User: The target is an MxaD family protein from Gammaproteobacteria: MARHTILLDTTVDLPVERVFDVFADHRRFGKLLGAPIKKVDASPVPGDPNGVGSVRHIGVGPVSFQEEVTRFERPELIEYKVIQGGPIKNHAGRIEFKALEQGCQVTYRVAFDPKVPMTGGVIEKALRDALGKALKKLPKVA

The starting design is a 66-residue minibinder: MDKEKYKKRREELLEELEKIVKKNRKKFKEEVKNSPDFSEEMKEFYKDIDELFAFVKLFVFADDED

Co-folded model of the target and the binder:
């Protein structure tokens, strides 16, 4: 089976708007993940420059990849996909934010297929670890 | 934070990846050895491998608590 999925769910004792802003701002998102942002192309739609159609360019030495925001519904939802580069295809990322009586719940979903056969498991483990660490850092950075 | 546990997991993931890549490289080379486009297909494969390692290393080395 080629399709790999990641699902992480956590709660953060902070207002949903503050948590959303960390993921919405491309440079803050990159810092949260430890992913160097080379460039940000603002959304072509009036409103939030990080909204639908915006693209973050992540550079790692001579290698880079690009992620485009496909849904942006403040303060509840961000969806994005890899549009160029990286070791994956058919990628989908989805981050859901739900206000709680105290704090908020963040649900992070990633799905992808590996470009190179049999590598999906290692990619999944690396991403799951990085996303898990990122979610643990939220109270410090939001 | 368990710094030694993270370091060990990172090493294990990279070792696992190297084993998988070695197997894939051997299999792919055999599959394309008689292709009129052999050289170009091998270049594309190595490009995919470079992207793979860079991506995995990015996320396994994304620990800034040290």
């Amino acid at each position: 089976m080629a399709r790999h999925t990641i699902l992480l769910d956590t709660t953060v004792d902070l207002p949903v708007e503050r948590v959303f802003d960390v993921f919405a701002d491309h440079r803050r998102f990159g810092k949260l993940l430890g992913a160097p942002i080379k460039k940000v192309d603002a959304s072509p739609v009036p409103g939030d420059p990080n909204g639908v159609g915006s693209v973050r360019h992540i550079g790692v030495g001579p290698v880079s990849f690009q992620e485009e925001v496909t849904r942006f519904e403040r303060p509840e939802l961000i969806e994005y996909k890899v549009i160029q580069g990286g070791p994956i295809k058919n990628h989908a990322g989805r981050i859901e934010f739900k206000a709680l009586e105290q704090g908020c719940q963040v649900t992070y979903r990633v799905a992808f297929d590996p470009k190179v056969p049999m590598t999906g498991g290692v990619i999944e483990k690396a991403l799951r670890d990085a996303l898990g660490k990122a979610l643990k850092k939220l109270p410090k950075v939001a | 934070m368990d710094k030694e546990k993270y370091k060990k997991r990172r090493e294990e993931l990279l070792e696992e990846l190297e084993k998988i890549v070695k197997k894939n490289r051997k299999k792919f080379k055999e599959e394309v050895k008689n292709s009129p486009d052999f050289s170009e297909e091998m270049k594309e494969f190595y490009k995919d491998i470079d992207e793979l390692f860079a991506f995995v290393k990015l996320f396994v080395f994304a620990d800034d608590e040290d």

Where do they meet?

Model: The binder's two helices lie against the target helix running from about Thr119 to Lys137. Its first helix also reaches the target's Lys115–Met118 loop, and its second reaches target Val63, Phe65 and Pro87. All structures and binding effects here are model predictions, not experimental findings.

User: In the binder's first helix, Glu16 touches target Val122 and salt-bridges to Lys125, while Ile20 packs on target Met118 and Thr119. Do E16N and I20Y destabilize the association?

Model: Yes, it is predicted to be far less stable, with no reliable pose. Asparagine gives up the charge and tyrosine may be too bulky, but their effects can't be separated.

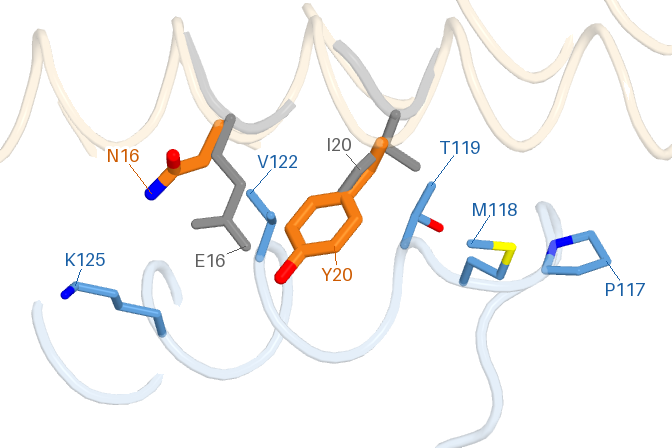
E16N and I20Y near target Met118, Val122 and Lys125, with old side chains gray, new ones orange and target residues blue. The close-ups each come from a single predicted structure, whose polar contacts are dashed; the description keeps to bonds found in a majority of the models.

User: Phe59, in the second helix, packs on target Ala126, Leu127 and Ala130. Asp63, in the binder's tail, grazes target Lys133. Is the F59M, D63N variant worse at binding?

Model: No, it's predicted to be better, and becomes the baseline. Met59 keeps those hydrophobic contacts, while Asn63 hydrogen-bonds to target Lys137 and the Leu32 backbone. An amide can donate to a backbone carbonyl, unlike aspartate, which may contribute.

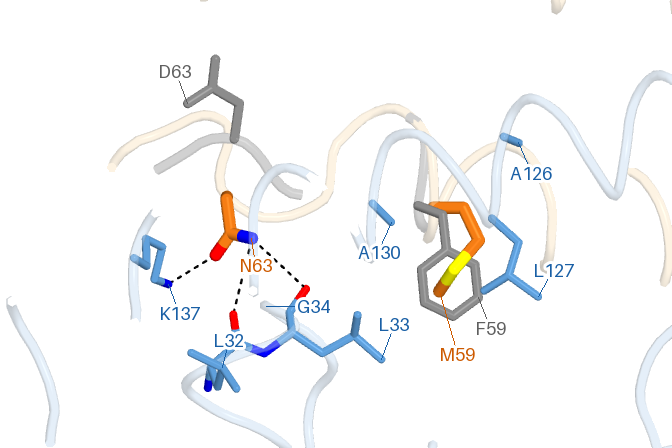
F59M and D63N near target Leu32, Ala126, Leu127, Ala130 and Lys137.

User: Ile20 rests on target Met118, and second-helix Glu51 pairs with target Lys115. Do I20A and E51G impair binding?

Model: Yes, predicted binding is badly impaired. Both small replacements barely reach the target. Lost packing, the missing salt bridge and glycine's weak helix preference could all matter.

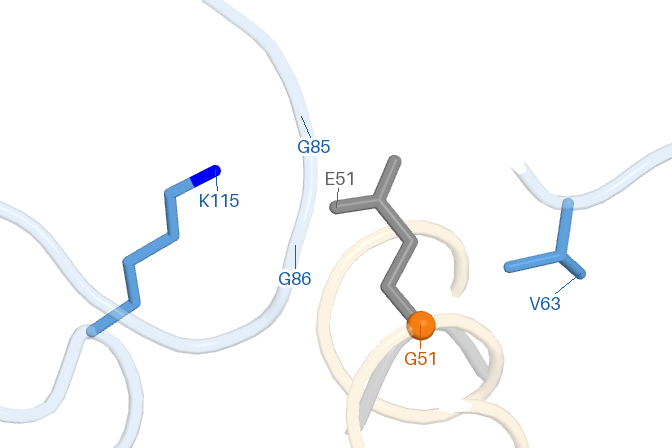
E51G near target Val63, Gly85, Gly86 and Lys115.

User: First-helix Leu13 lies against target Lys125 and Ala126. Does L13Q, together with I20Q, make the association less stable?

Model: Yes, far less in the prediction, which finds no dependable pose. Polar amides probably suit this helix's hydrophobic face poorly.

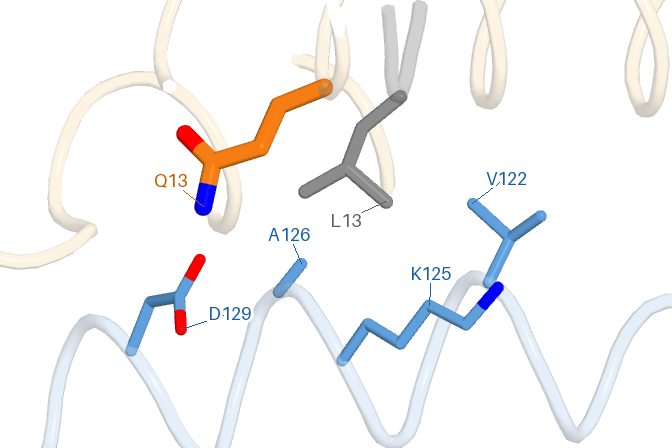
L13Q, laid onto the earlier design's pose, near target Val122, Lys125 and Ala126.

User: Second-helix Val56 touches target Val122, and the binder's terminal Asp66 salt-bridges to target Lys137. Is V56A with D66E worse than the baseline?

Model: Yes, it's predicted to be far worse. Neither new residue holds a contact, and binder Phe55 loses target Phe65. Alanine may leave a gap between the helices.

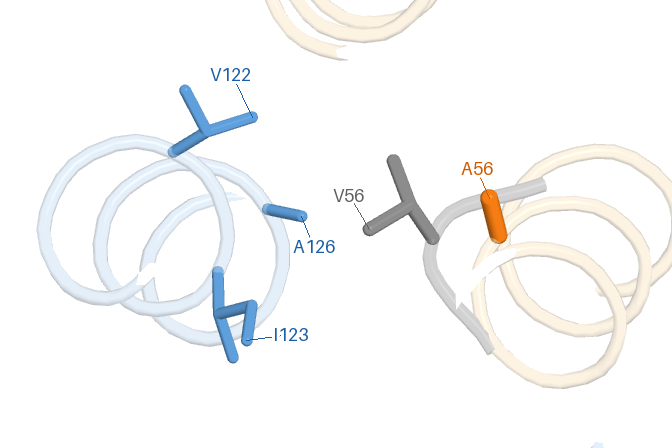
V56A near target Val122, Ile123 and Ala126.

User: Glu16 pairs with target Lys125, Ile20 meets target Met118, and Met59 covers target Ala126, Leu127 and Ala130. Do E16I, I20F and M59A impair binding?

Model: Yes, severely in the model, with no credible pose. Removing a charge, adding a ring and shortening a packing side chain are each plausible causes.

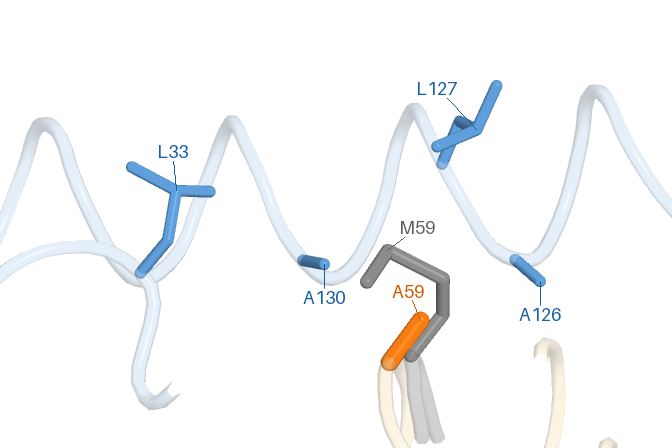
M59A near target Leu33, Ala126, Leu127 and Ala130.

User: Binder Tyr6, Leu17 and Ala54 touch target Lys133, Val122 and Val63, respectively. Do Y6K, L17F and A54M destabilize the complex?

Model: Yes, predicted stability drops sharply and the pose is uncertain. The larger side chains at 17 and 54 may crowd the target's valines.

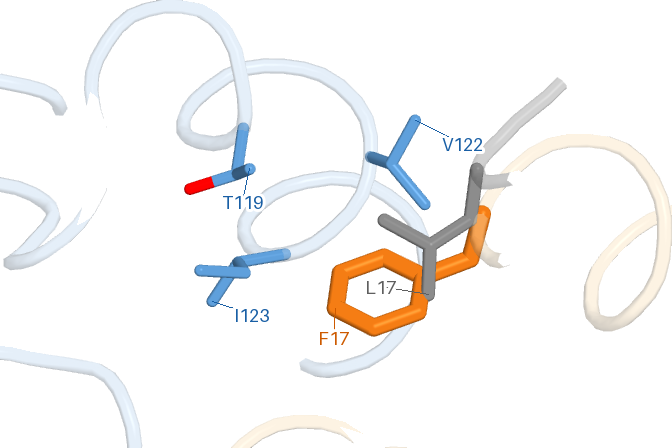
L17F near target Thr119, Val122 and Ile123.

User: Tyr6 sits by target Lys133, Leu13 by target Lys125 and Ala126, and Glu51 by target Lys115. Is the Y6R, L13V, E51I variant a worse binder?

Model: Yes, far worse by prediction, with no trustworthy pose. Valine has less reach and isoleucine cannot pair with lysine, but no single mutation can be blamed.

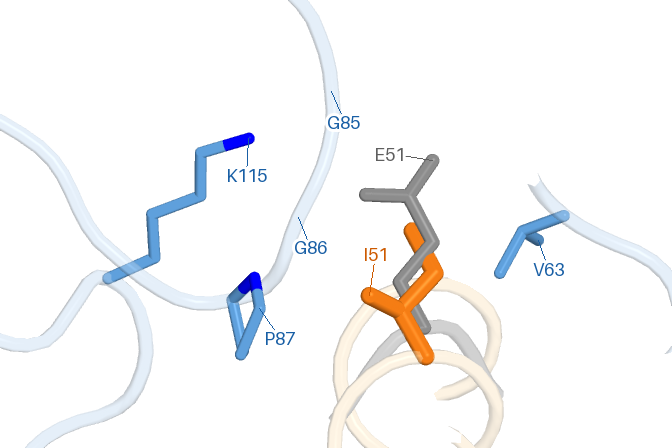
E51I near target Val63, Pro87 and Lys115.

User: Leu17 packs on target Val122, and Ile20 on target Met118. Do L17V and I20F impair binding?

Model: Yes, a large loss is predicted, and no pose is convincing. Both replacements are hydrophobic, so shape probably matters here as well as greasiness.

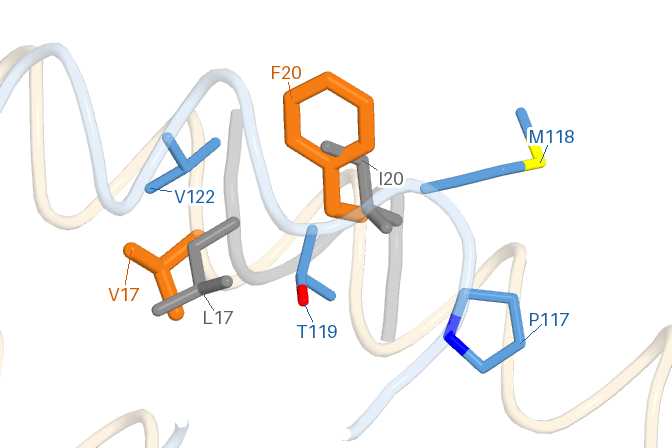
L17V and I20F near target Met118, Thr119 and Val122.

User: Second-helix Phe55 sits against target Phe65, Pro87 and Ile123. Does F55M, with E16D at the bridge to target Lys125, loosen the association?

Model: Yes, it's predicted to be much less stable. Met55 retains only target Pro87, and Asp16 loses the bridge. The ring probably fills this pocket better, and aspartate seems too short.

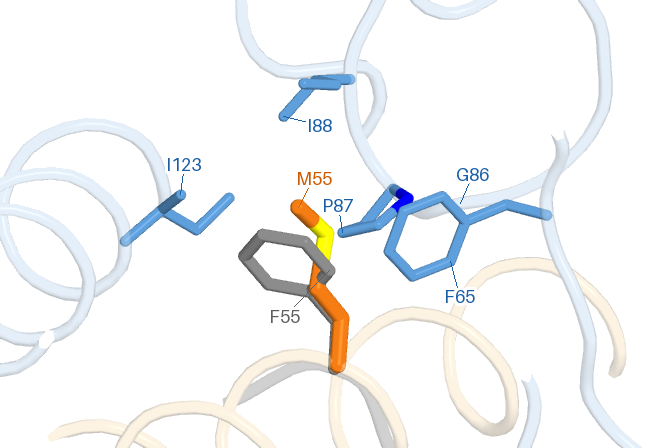
F55M near target Phe65, Pro87 and Ile123.

User: First-helix Asn24 touches target Val116 and hydrogen-bonds to the Pro117 backbone. Second-helix Val60 touches target Ala126. Is N24S with V60L worse than the baseline?

Model: No, it's predicted to be better, and is the new baseline. Ser24 only skims the loop, and Leu60 keeps target Ala126. Elsewhere, binder Tyr6 hydrogen-bonds to target Asp129 and binder Phe45 meets target Val116. The mutated residues' own contacts don't explain the gain.

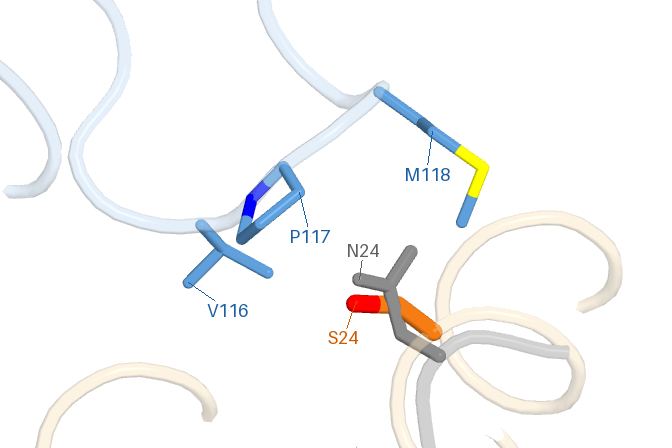
N24S near target Val116, Pro117 and Met118.

User: Leu13 now spans target Val122, Lys125 and Ala126, while second-helix Asp48 grazes target Lys115 and Val116. Do L13V and D48E impair binding?

Model: Yes, predicted binding is impaired. Val13 only brushes target Val122, Glu48 gains nothing, and Tyr6 loses its hydrogen bond. Reduced packing at 13 is the likelier cause.

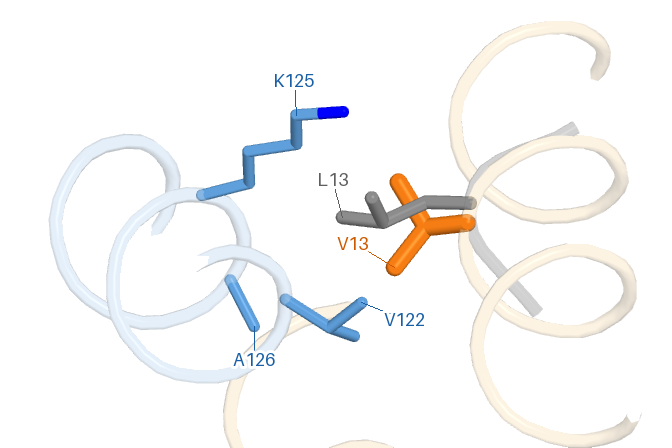
L13V near target Val122, Lys125 and Ala126.

User: Asp48 hardly engages the target, and Leu60 rests on target Ala126. Do D48N and L60M make the association less stable?

Model: Yes, it is computed to be less stable. Asn48 stays peripheral, Met60 merely grazes target Lys133, and Tyr6 leaves target Asp129. A branched side chain may sit better at 60.

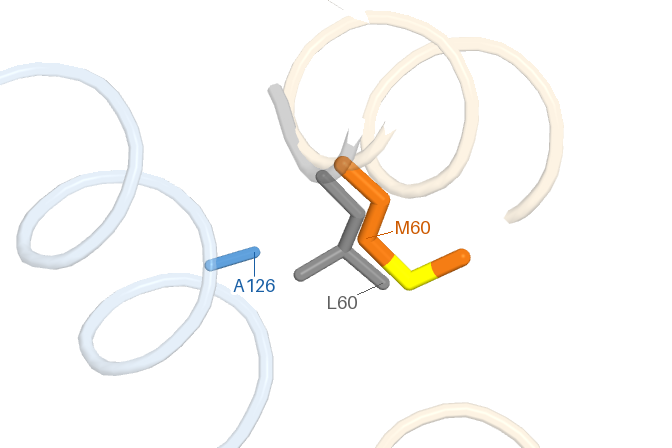
L60M near target Ala126.

User: First-helix Arg9 salt-bridges to target Asp129, Ser24 skims the target loop, and Met59 lies on the target helix. Is the R9E, S24P, M59Y variant worse?

Model: Yes, it's predicted to be worse. Pro24 packs on the loop and Tyr59 adds target Ala35 and Phe65, but Glu9 makes no lasting contact and Glu16 loses its bridge. Repulsion from target Asp129 may outweigh the extra packing.

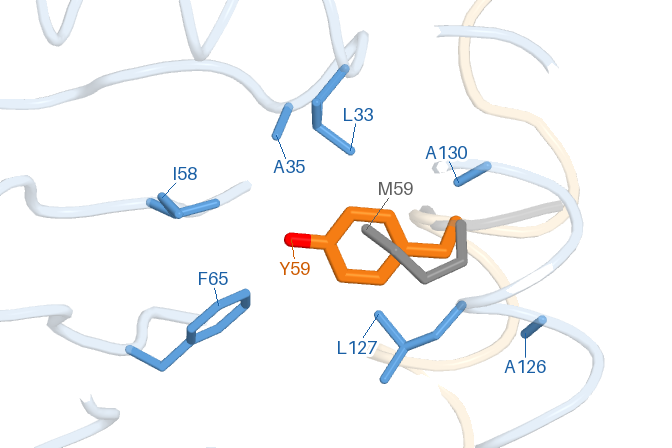
M59Y near target Ala35, Phe65, Ala126, Leu127 and Ala130.

User: Leu13 and, more lightly, Val56 both meet target Val122 and Ala126. Do L13M and V56G impair binding?

Model: Yes, greatly in the prediction. Met13 keeps only target Ala126, Gly56 holds no contact, and Glu16's bridge disappears. Glycine may both leave a cavity and loosen the second helix.

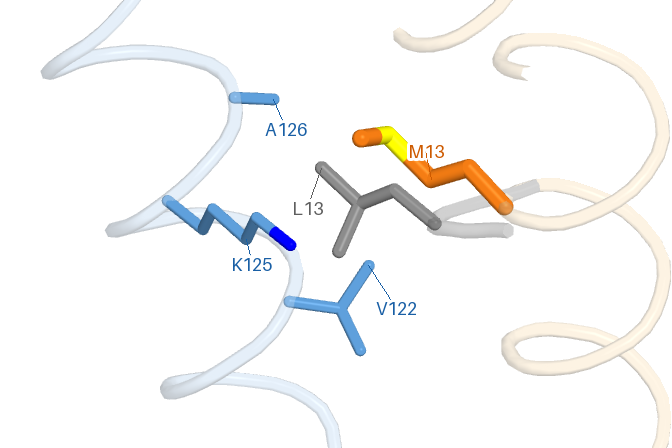
L13M near target Val122, Lys125 and Ala126.

User: Leu13 packs on the target helix, Glu51 now just brushes target Gly85, Gly86 and Lys115, and Leu58 grazes target Gly34, Pro36 and Val60. Do L13E, E51W and L58I destabilize the association?

Model: Yes, the predicted loss is large, although Trp51 spreads over target Val63, Phe65 and Pro87, and Ile58 packs on target Val60. Glu13 pairs with target Lys125 while Glu16 loses that bridge, and it sits near the like-charged Asp129. That placement may cost more than the new contacts provide.

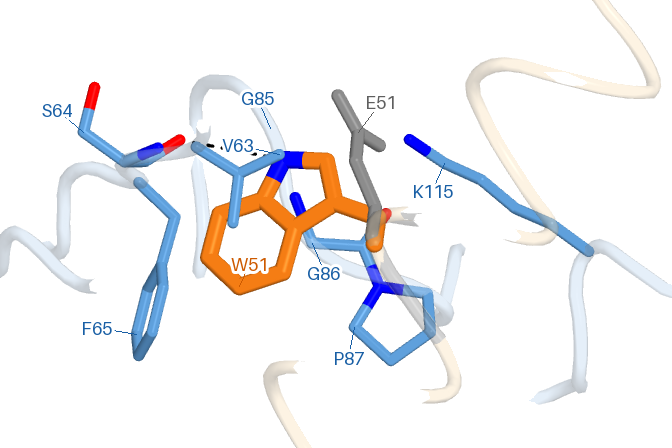
E51W near target Val63, Phe65, Pro87 and Lys115.

User: Tyr6 hydrogen-bonds to target Asp129, Arg9 salt-bridges to it, and Leu60 touches target Ala126. Is the Y6R, R9F, L60V variant worse than the baseline?

Model: No, it's predicted to be better, and replaces the baseline. Arg6 takes over the salt bridge despite nearby target Lys133, and Phe9 packs against target Asp129. Val60 keeps its packing, and the backbones of Met59 and Val60 hydrogen-bond to target Lys133. Y6R fared badly with other partners, so the combination probably matters.

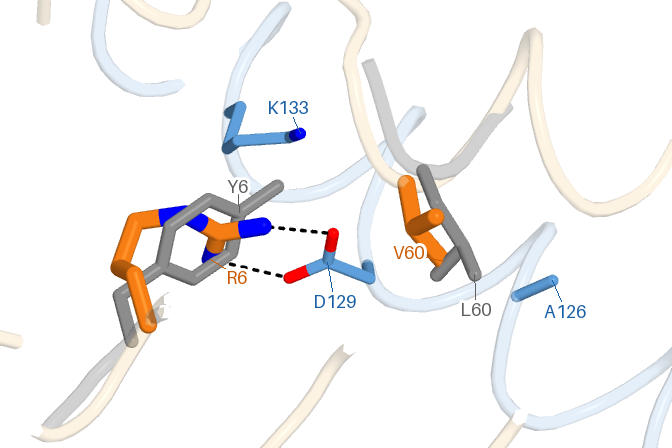
Y6R and L60V near target Ala126, Asp129 and Lys133.

User: Phe9 rests on target Asp129, first-helix Lys23 on target Met118, and Asp66 now has no steady partner. Do F9E, K23N and D66E impair binding?

Model: Yes, predicted binding falls steeply. None of the replacements holds a contact, and Arg6 loses its salt bridge. Again, glutamate at 9 may be repelled by target Asp129.

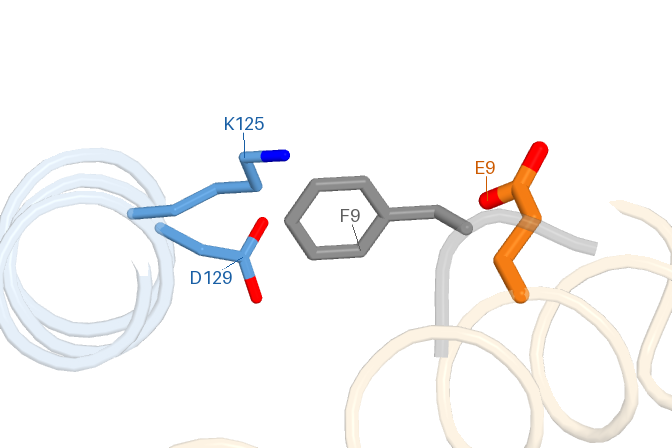
F9E near target Lys125 and Asp129.

User: Binder Arg25, in the first helix, and Asp37, in a loop, make no steady target contact. Do R25K and D37K make the association less stable?

Model: No, predicted stability is about the same, and the baseline stays. Neither lysine engages the target, which probably explains why even a charge reversal is tolerated.

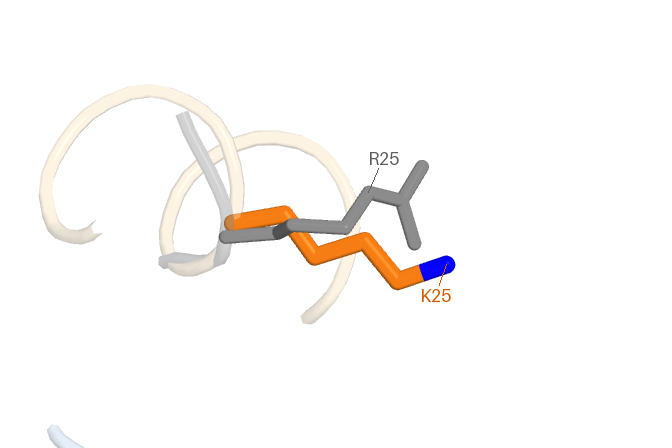
R25K, with no target residue close enough to be drawn.

User: Which design comes out best?

Model: The one carrying Y6R, R9F, N24S, F59M and D63N, with position 60 back at valine. It is predicted to bind far better than the start, with a confidently modelled interface.

Its sequence is: MDKEKRKKFREELLEELEKIVKKSRKKFKEEVKNSPDFSEEMKEFYKDIDELFAFVKLMVFANDED

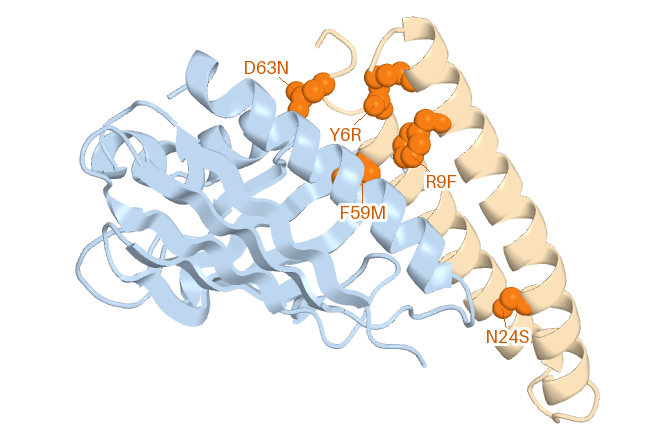
The final complex, with the target pale blue, the binder pale orange and side chains that differ from the start as orange spheres.

User: What does this target want from a binder?

Model: The predictions favor a closely fitted hydrophobic core with polar edges, though every variant combines mutations, so individual preferences are inferred.

On the binder's first helix, they favor aliphatic Leu13, Leu17 and Ile20 against the target's Met118–Ala126 stretch. On the second, they favor aromatic Phe55 against target Phe65 and Pro87, Val56 against target Val122, Met59 over target Ala126, Leu127 and Ala130, and valine or leucine at 60. Binder Leu52 also packs in this core but is untested.

At the edges, they favor Glu16 reaching target Lys125, Arg6 with Phe9 at target Asp129, and Asn63 bonding to target Lys137 and the Leu32 backbone.

They disfavor glutamate near target Asp129, shrinking position 56, and every replacement tried at binder positions 13, 16, 17, 20 and 51. Added bulk can create contacts without improving predicted binding.